Mutating a minibinder against a Pseudomonas BON domain

The binder covered a largely hydrophobic surface of a BON domain-containing protein from the Pseudomonas syringae group, where an alanine-rich helix lay beside beta strands, bordered by loops and the N-terminal segment.

Target sequence: MDLIGWNTISPDQAIQVKVQHGRVTLEGDVQWQYQKEAAQKAINTLAGVAGLDNRLIVRPETACLDIKTLIEQALARSSELDASKIRVTAEGNQVRLEGYVHRWRERQAVEHAAWAVPGVKNVDNHLLIN

The starting design was a three-helix minibinder of 91 residues: SNEEEEEEEEELLIAIKVYMNIIRALLKDAKSNSKEDLKIALRIAKKAKKAARKLKKKVAKTNSSLAKKAEKLLKKFDKLEKKLKKKLKKQ

Modelled complex:
Amino acid sequence: MDLIGWNTISPDQAIQVKVQHGRVTLEGDVQWQYQKEAAQKAINTLAGVAGLDNRLIVRPETACLDIKTLIEQALARSSELDASKIRVTAEGNQVRLEGYVHRWRERQAVEHAAWAVPGVKNVDNHLLIN
Amino acid sequence: SNEEEEEEEEELLIAIKVYMNIIRALLKDAKSNSKEDLKIALRIAKKAKKAARKLKKKVAKTNSSLAKKAEKLLKKFDKLEKKLKKKLKKQ
């Protein structure tokens, strides 16, 4: 079979595809949730596909742990924030901020630090001002 | 705006990659390449060609390297589409 440039744009990671009786199964890792959703959308628009089993795992390359770590490191470097009272949770490209700050400006600074990290697509800010 | 455009570019790339892998899977184990498999592969090749064309247009001014890759893929899917149509007529 003549290759159509599979190596030119094939996924670096192995997105494995199995097709059986018009049913498509996706397996493998993607870095971001929107990538998993894009794969889902691409298949949902195909006529003749009887079903889709999307088993892609969202495994940020280093992003889930690195996002949390990068945000925590940025907070720890700030002299105006008490990072010990701030809890950062990262799942895929979603970040959740919990805990306490003293002022609205600090709440904004924490959220800005989260948005500044590459790969963050949503910040759910539950920080309380006390 | 820039982040939304970059996400749209990546979505097109992912769609193209998924389509390529589905076609590969359909044609890999088809000892005879059944007529049904060829019809599905043709349909996917048309979608992949449209995605490649859209990607080329989207990045023509901002990423000439990716635009060139999209053009190569467009031509390859067009060639694949023609081969599949020819194969279907023989069956």

Binder helix 1 ran along this surface, from target Y34 at one end to target V19 at the other. Binder helix 2 met the target around L46 and A47, and helix 3 lay near target I4 and I9. All structures and effects described here were computed, with each design judged at its predicted interface, and none was measured.

1. The K17Q variant was scored against the starting design, and the predicted verdict was beneficial. In binder helix 1, K17 had rested against target P11. The glutamine instead lay against target I15 and formed a hydrogen bond to its backbone. A neutral amide suits an exposed stretch of backbone and costs less to remove from water than a charged lysine, which may explain the gain. K17Q was carried forward.

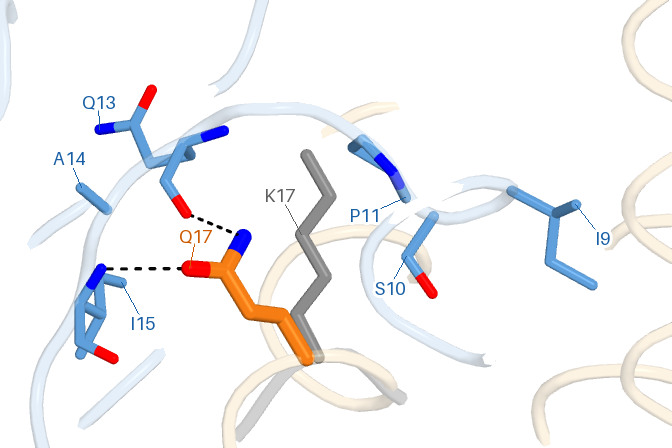
K17Q near target P11, Q13, A14 and I15, with the old side chain in gray, the new one in orange and target residues in blue. Each close-up shows one of several predicted models, with close polar atoms joined by dashes; the text goes by what most predictions agree on, which may be fewer bonds.

2. E10M was computed against the best design so far and came out positive for predicted binding. Binder E10, in helix 1, had touched target Y34 and hydrogen-bonded to target Q35. Methionine gave up that bond but packed against both residues, and binder E11 also came into contact with target Y34. A flexible nonpolar chain beside the aromatic ring was apparently worth more than the polar interaction it replaced. E10M was kept.

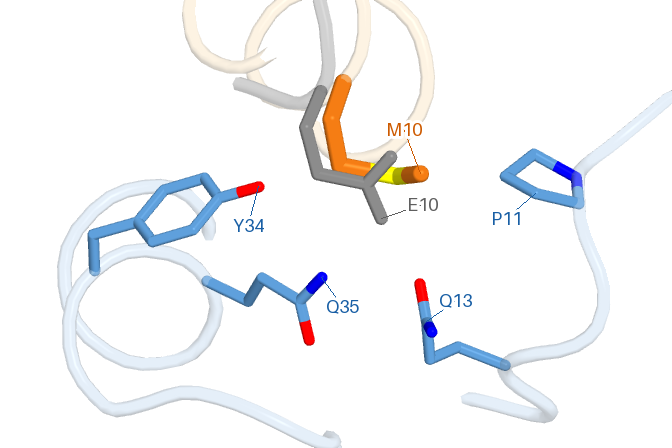
E10M with target Y34, Q35, P11 and Q13.

3. According to the model, K76M likely had no effect on binding. This helix 3 position leaned on target W6 as either lysine or methionine. The hydrocarbon part of lysine can already lie against a tryptophan ring, so methionine probably offered little that was new. The mutation was not kept.

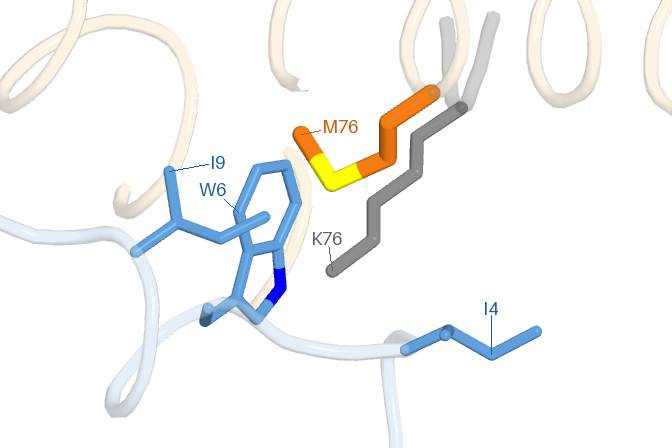
K76M with target I4, W6 and I9.

4. Binding was evaluated for V18T, which was predicted to hurt it severely. Binder V18, in the middle of helix 1, had nestled among target I15, A39 and I43, whereas threonine retained only I43. Other contacts went too: binder M10 with target Q35, binder Q17 packing against target I15, and binder I22 with target V24. Threonine is nearly the shape of valine, so the likely cause was a hydroxyl placed in a nonpolar pocket without a partner. Valine stayed.

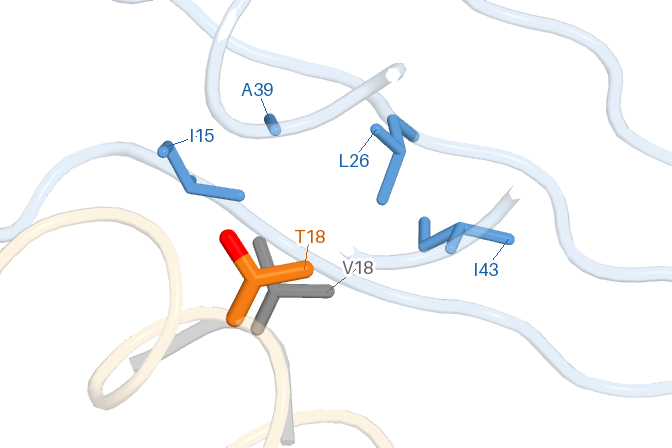
V18T with target I15, L26, A39 and I43.

5. Scoring of the M20L/K76M variant predicted an inconsequential change. In helix 1, leucine preserved the contact that binder M20 had made with target W6. Binder position 76 left W6 and only grazed target I9, while binder R24 picked up contact with the tryptophan. The packing seemed to have been redistributed without being improved, and neither mutation was kept.

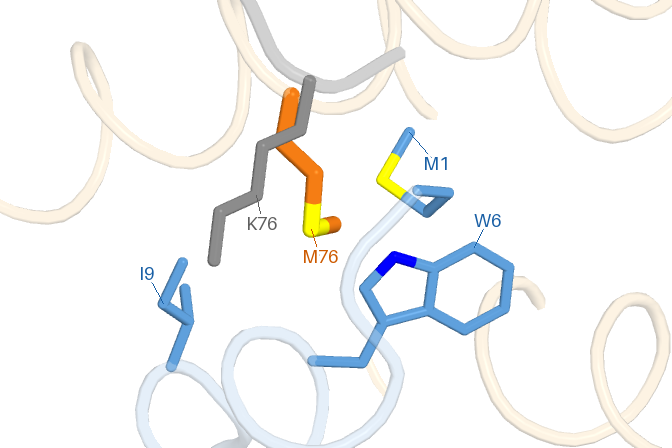
K76M with target M1, W6 and I9.

6. Computed against the best design so far, I22L/T62V/K83I was positive for modelled binding. Binder I22, in helix 1, had touched target V17, V24 and I43, and leucine held only V17. Binder positions 62, in a loop, and 83, in helix 3, had no lasting contact with the target before or after. Elsewhere, binder M20 gained target I9 and binder R24 gained target W6, which binder K76 lost. These contacts did not clearly explain the improvement, and no single mutation could be credited. All three were carried forward.

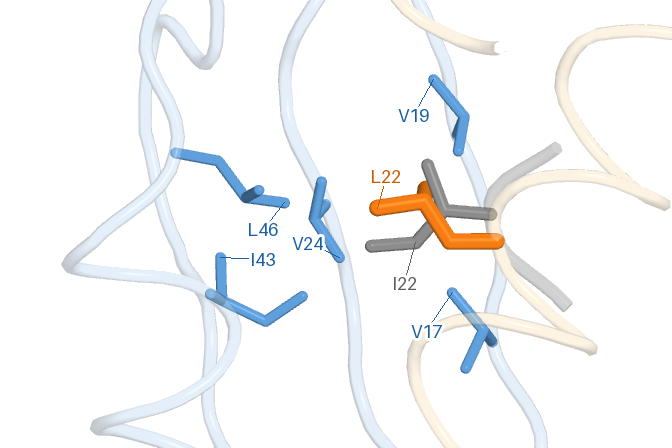
I22L with target V17, V19, V24 and I43.

7. The model suggested that M20L/K68R/K76F left binding about where it was. Binder L20 met target W6 and I9, just as the methionine had. In helix 3, position 68 stayed clear of the target, and position 76 traded target I9 for W6. Binder Y19 gained a hydrogen bond to target T45 and binder L22 reached target V24, yet these additions brought no net advantage. The set was dropped.

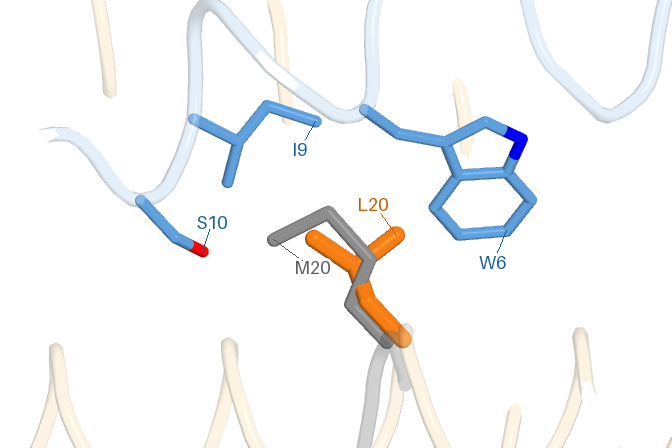
M20L with target W6, I9 and S10.

8. Binding was evaluated for K47I/E71S, which neither helped nor hurt in the prediction. Binder K47, in helix 2, had lain against target L46, which the shorter, branched isoleucine only brushed. Position 71, in helix 3, made no consistent target contact in either form. The hydrogen bond from binder Y19 to target T45 appeared again and may have offset the looser packing. Neither mutation was retained.

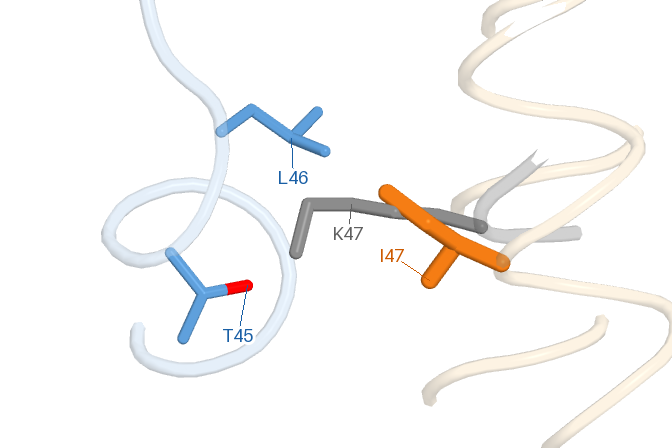
K47I with target T45 and L46.

9. The A30F variant was scored, and its predicted effect was negligible. From a binder loop, A30 had scarcely reached target M1, and the larger phenylalanine made full contact with it. Binder L22 also gained target V24, and binder K76 met target I4 and hydrogen-bonded to its backbone. Chain ends are often mobile, so extra contact there may have been worth little. Alanine stayed.

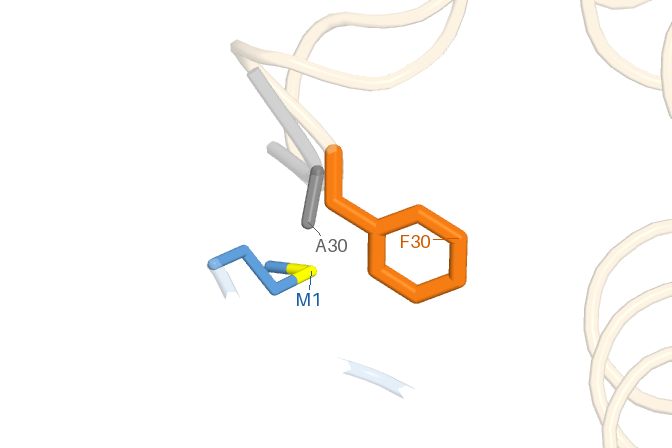
A30F with target M1.

10. Compared with the best design so far, R43I was flat for computed binding. Binder R43, in helix 2, had rested on target A47 and donated a hydrogen bond to its backbone. Isoleucine lost these interactions and only skimmed target L46. Meanwhile, binder N21 gained a hydrogen bond to target Q13 and binder K87 touched target M1. Either these compensated or the arginine had contributed little. R43I was not kept.

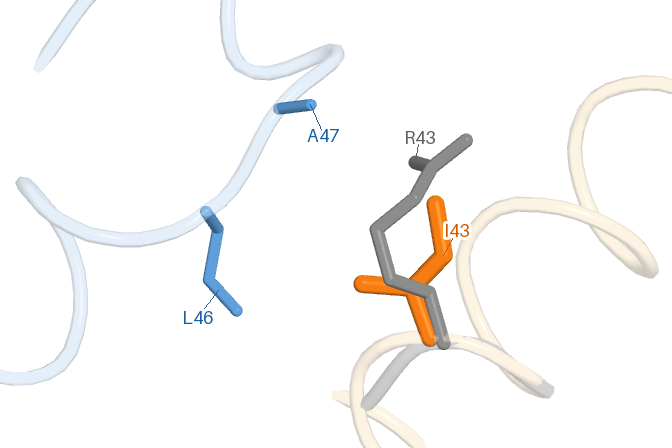
R43I with target L46 and A47.

11. By the model's account, K47I alone likely made no difference to binding. As in round 8, isoleucine hardly reached target L46, and binder Y19 formed a hydrogen bond to target T45. This time binder R43 also stopped packing against target A47. Together, the two rounds suggested that a more hydrophobic residue offered no benefit here if it fell short of the target leucine. Lysine stayed.

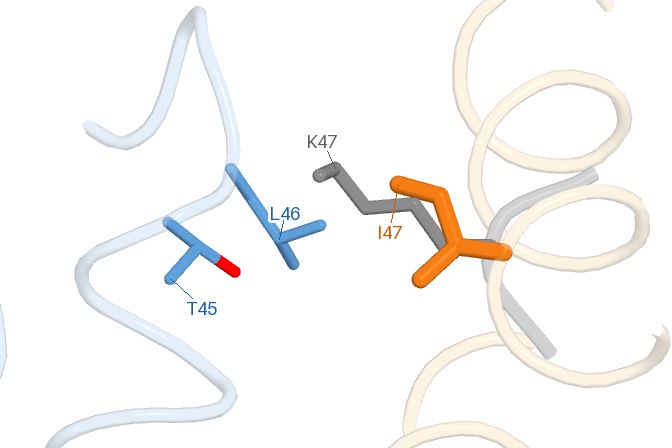
K47I beside target T45 and L46.

12. Binding was evaluated for V18W/Y19F/L22I, which caused a large predicted loss. In helix 1, tryptophan kept target I15 and A39, lost I43, and reached target V17, L26 and L56. Phenylalanine still lay against target A42 and L46, but it lacked the hydroxyl for the hydrogen bond to the A42 backbone. Position 22 exchanged target V17 for V24 and I43. The binder shifted on the target: binder I14, A25 and L26 gained target Y34, V17 and V19 respectively, while binder E7 and E11 lost target Y34 and binder M10 lost target Q35. The bulky indole may have levered the helix out of place, but its effect could not be separated from the missing hydrogen bond or the reversal at position 22. All three mutations were discarded.

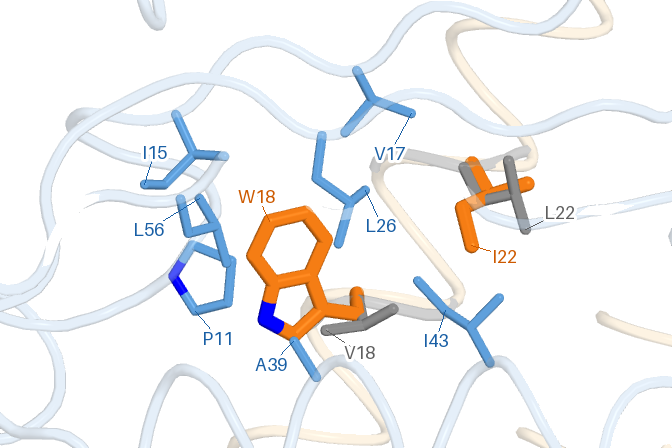
V18W and L22I with target I15, V17, L26, A39, I43 and L56, with the old binder laid onto the new pose.

13. Scoring of the E7Y variant gave a predicted verdict of detrimental. Near the start of helix 1, both glutamate and tyrosine contacted target Y34, so the new ring found no additional partner. The binder shifted, and binder Q17 lost a hydrogen bond it had been making to the backbone of target A14. Fitting one tyrosine beside another may have disturbed the seating of the helix. Glutamate stayed.

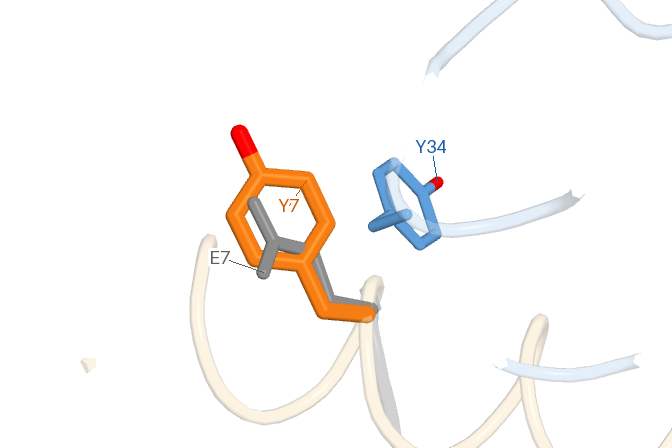
E7Y with target Y34, with the old binder overlaid on the new pose.

14. L73F was computed against the best design so far, and predicted binding stayed level. In helix 3, phenylalanine kept the leucine's contact with target I9 and extended to target P11. Binder K47 gained target T45 and binder K76 hydrogen-bonded to the backbone of target I4, but binder M20 lost target I9. The larger ring may simply have taken over surface that another residue had covered. It was not kept.

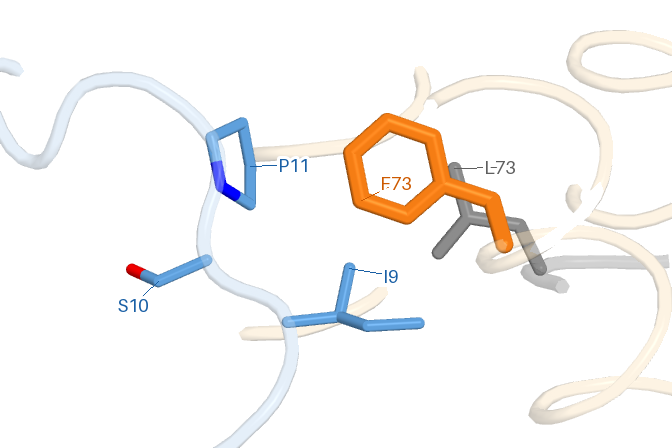
L73F with target I9, S10 and P11.

15. The model indicated that R24K/I40L likely enhanced binding. In helix 1, position 24 moved from target W6 to M1. In helix 2, I40 had only grazed target G48, whereas leucine settled against target V49. Binder L22 gained target V19 and V24, and binder L26 replaced binder A25 against V19. Binder M20 lost target I9, and binder Q17 lost its bond to the target A14 backbone, suggesting that this bond alone did not explain round 13. Leucine branches farther from the backbone than isoleucine and may have fitted this valine-rich region better, though neither mutation was tested alone. Both were carried forward.

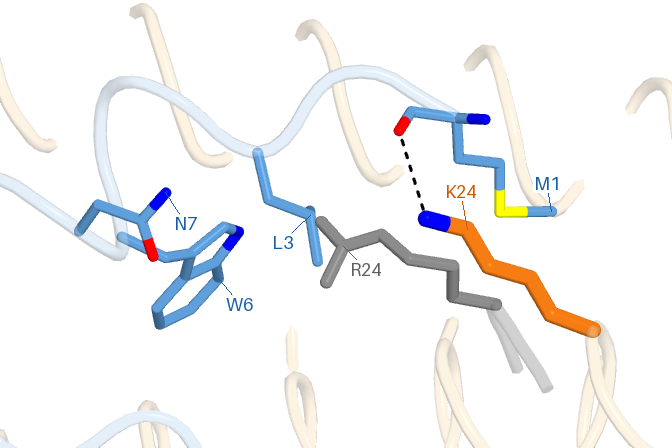
R24K with target M1, L3, W6 and N7.

16. Binding was evaluated for S32N/A52S, which was predicted neither to help nor to hurt. Binder positions 32, in a loop, and 52, in helix 2, had no persistent contact with the target before or after. That was consistent with mild substitutions outside the interface, and they were not kept.

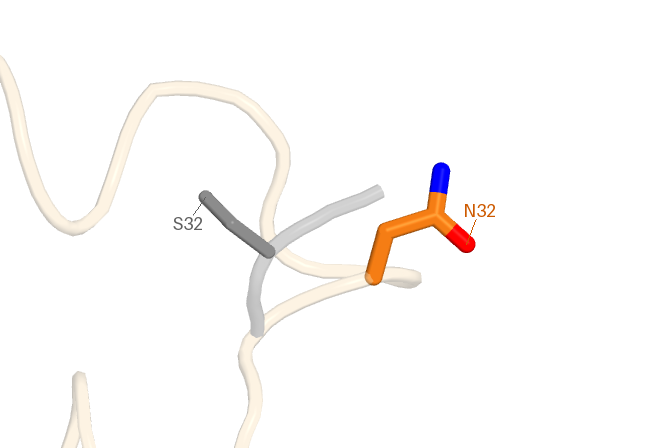
S32N, with the old binder laid onto the new pose and no target residue close enough to be drawn.

17. The E7M/L13M/N21M variant was scored, and the predicted verdict was strongly detrimental. All three mutations lay in helix 1. Binder positions 7 and 13 kept their contacts with target Y34 and I9 respectively. Binder M21 still touched target V17 but could not reproduce the asparagine's hydrogen bond to the target I15 backbone, and binder M10 lost target Q35. Leaving that backbone without its partner was a plausible cause, although N21M was never isolated. The set was discarded.

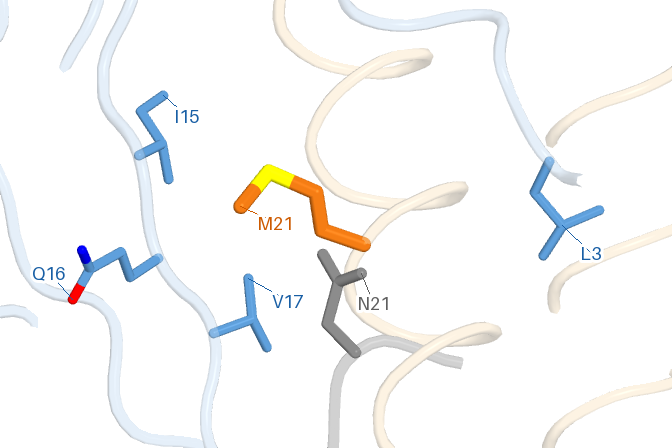
N21M with target L3, I15, Q16 and V17.

The best design overall came from round 15 and carried E10M/K17Q/I22L/R24K/I40L/T62V/K83I. It was predicted to bind far better than the starting design, and its interface was modelled with confidence.

Final sequence: SNEEEEEEEMELLIAIQVYMNLIKALLKDAKSNSKEDLKLALRIAKKAKKAARKLKKKVAKVNSSLAKKAEKLLKKFDKLEKILKKKLKKQ

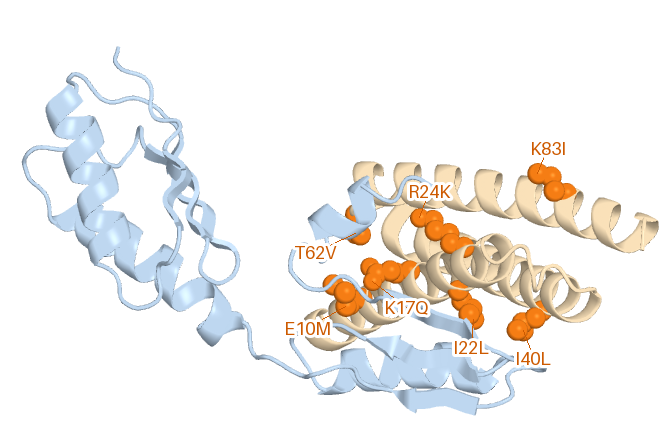
The whole final complex, with the target in pale blue, the binder in pale orange and the side chains that differ from the start as orange spheres.

For this target, the predictions favored an interface carried by binder helix 1, with closely fitted nonpolar side chains beside hydrogen bonds to the target backbone. Single mutations gave the clearest support for methionine at binder position 10 against target Y34 and Q35, glutamine at 17 bonded to the target I15 backbone, and a small nonpolar valine at 18 among target I15, A39 and I43. Combined mutations gave less direct support for keeping binder N21 and Y19, bonded to the backbones of target I15 and A42, and for leucines at binder positions 22 and 40 against target V17, V19, V24 and V49. Binder K24, next to target M1, arrived together with L40. Binder I14 and I44 also supplied nonpolar contact but were never varied.

The predictions disfavored a polar threonine at binder position 18 and a tyrosine at 7, as well as combinations that put a bulky ring at 18 or removed the backbone hydrogen bonds from 19 or 21. More hydrophobic or larger nonpolar residues at the peripheral binder positions 30, 43, 47, 73 and 76 brought no predicted gain.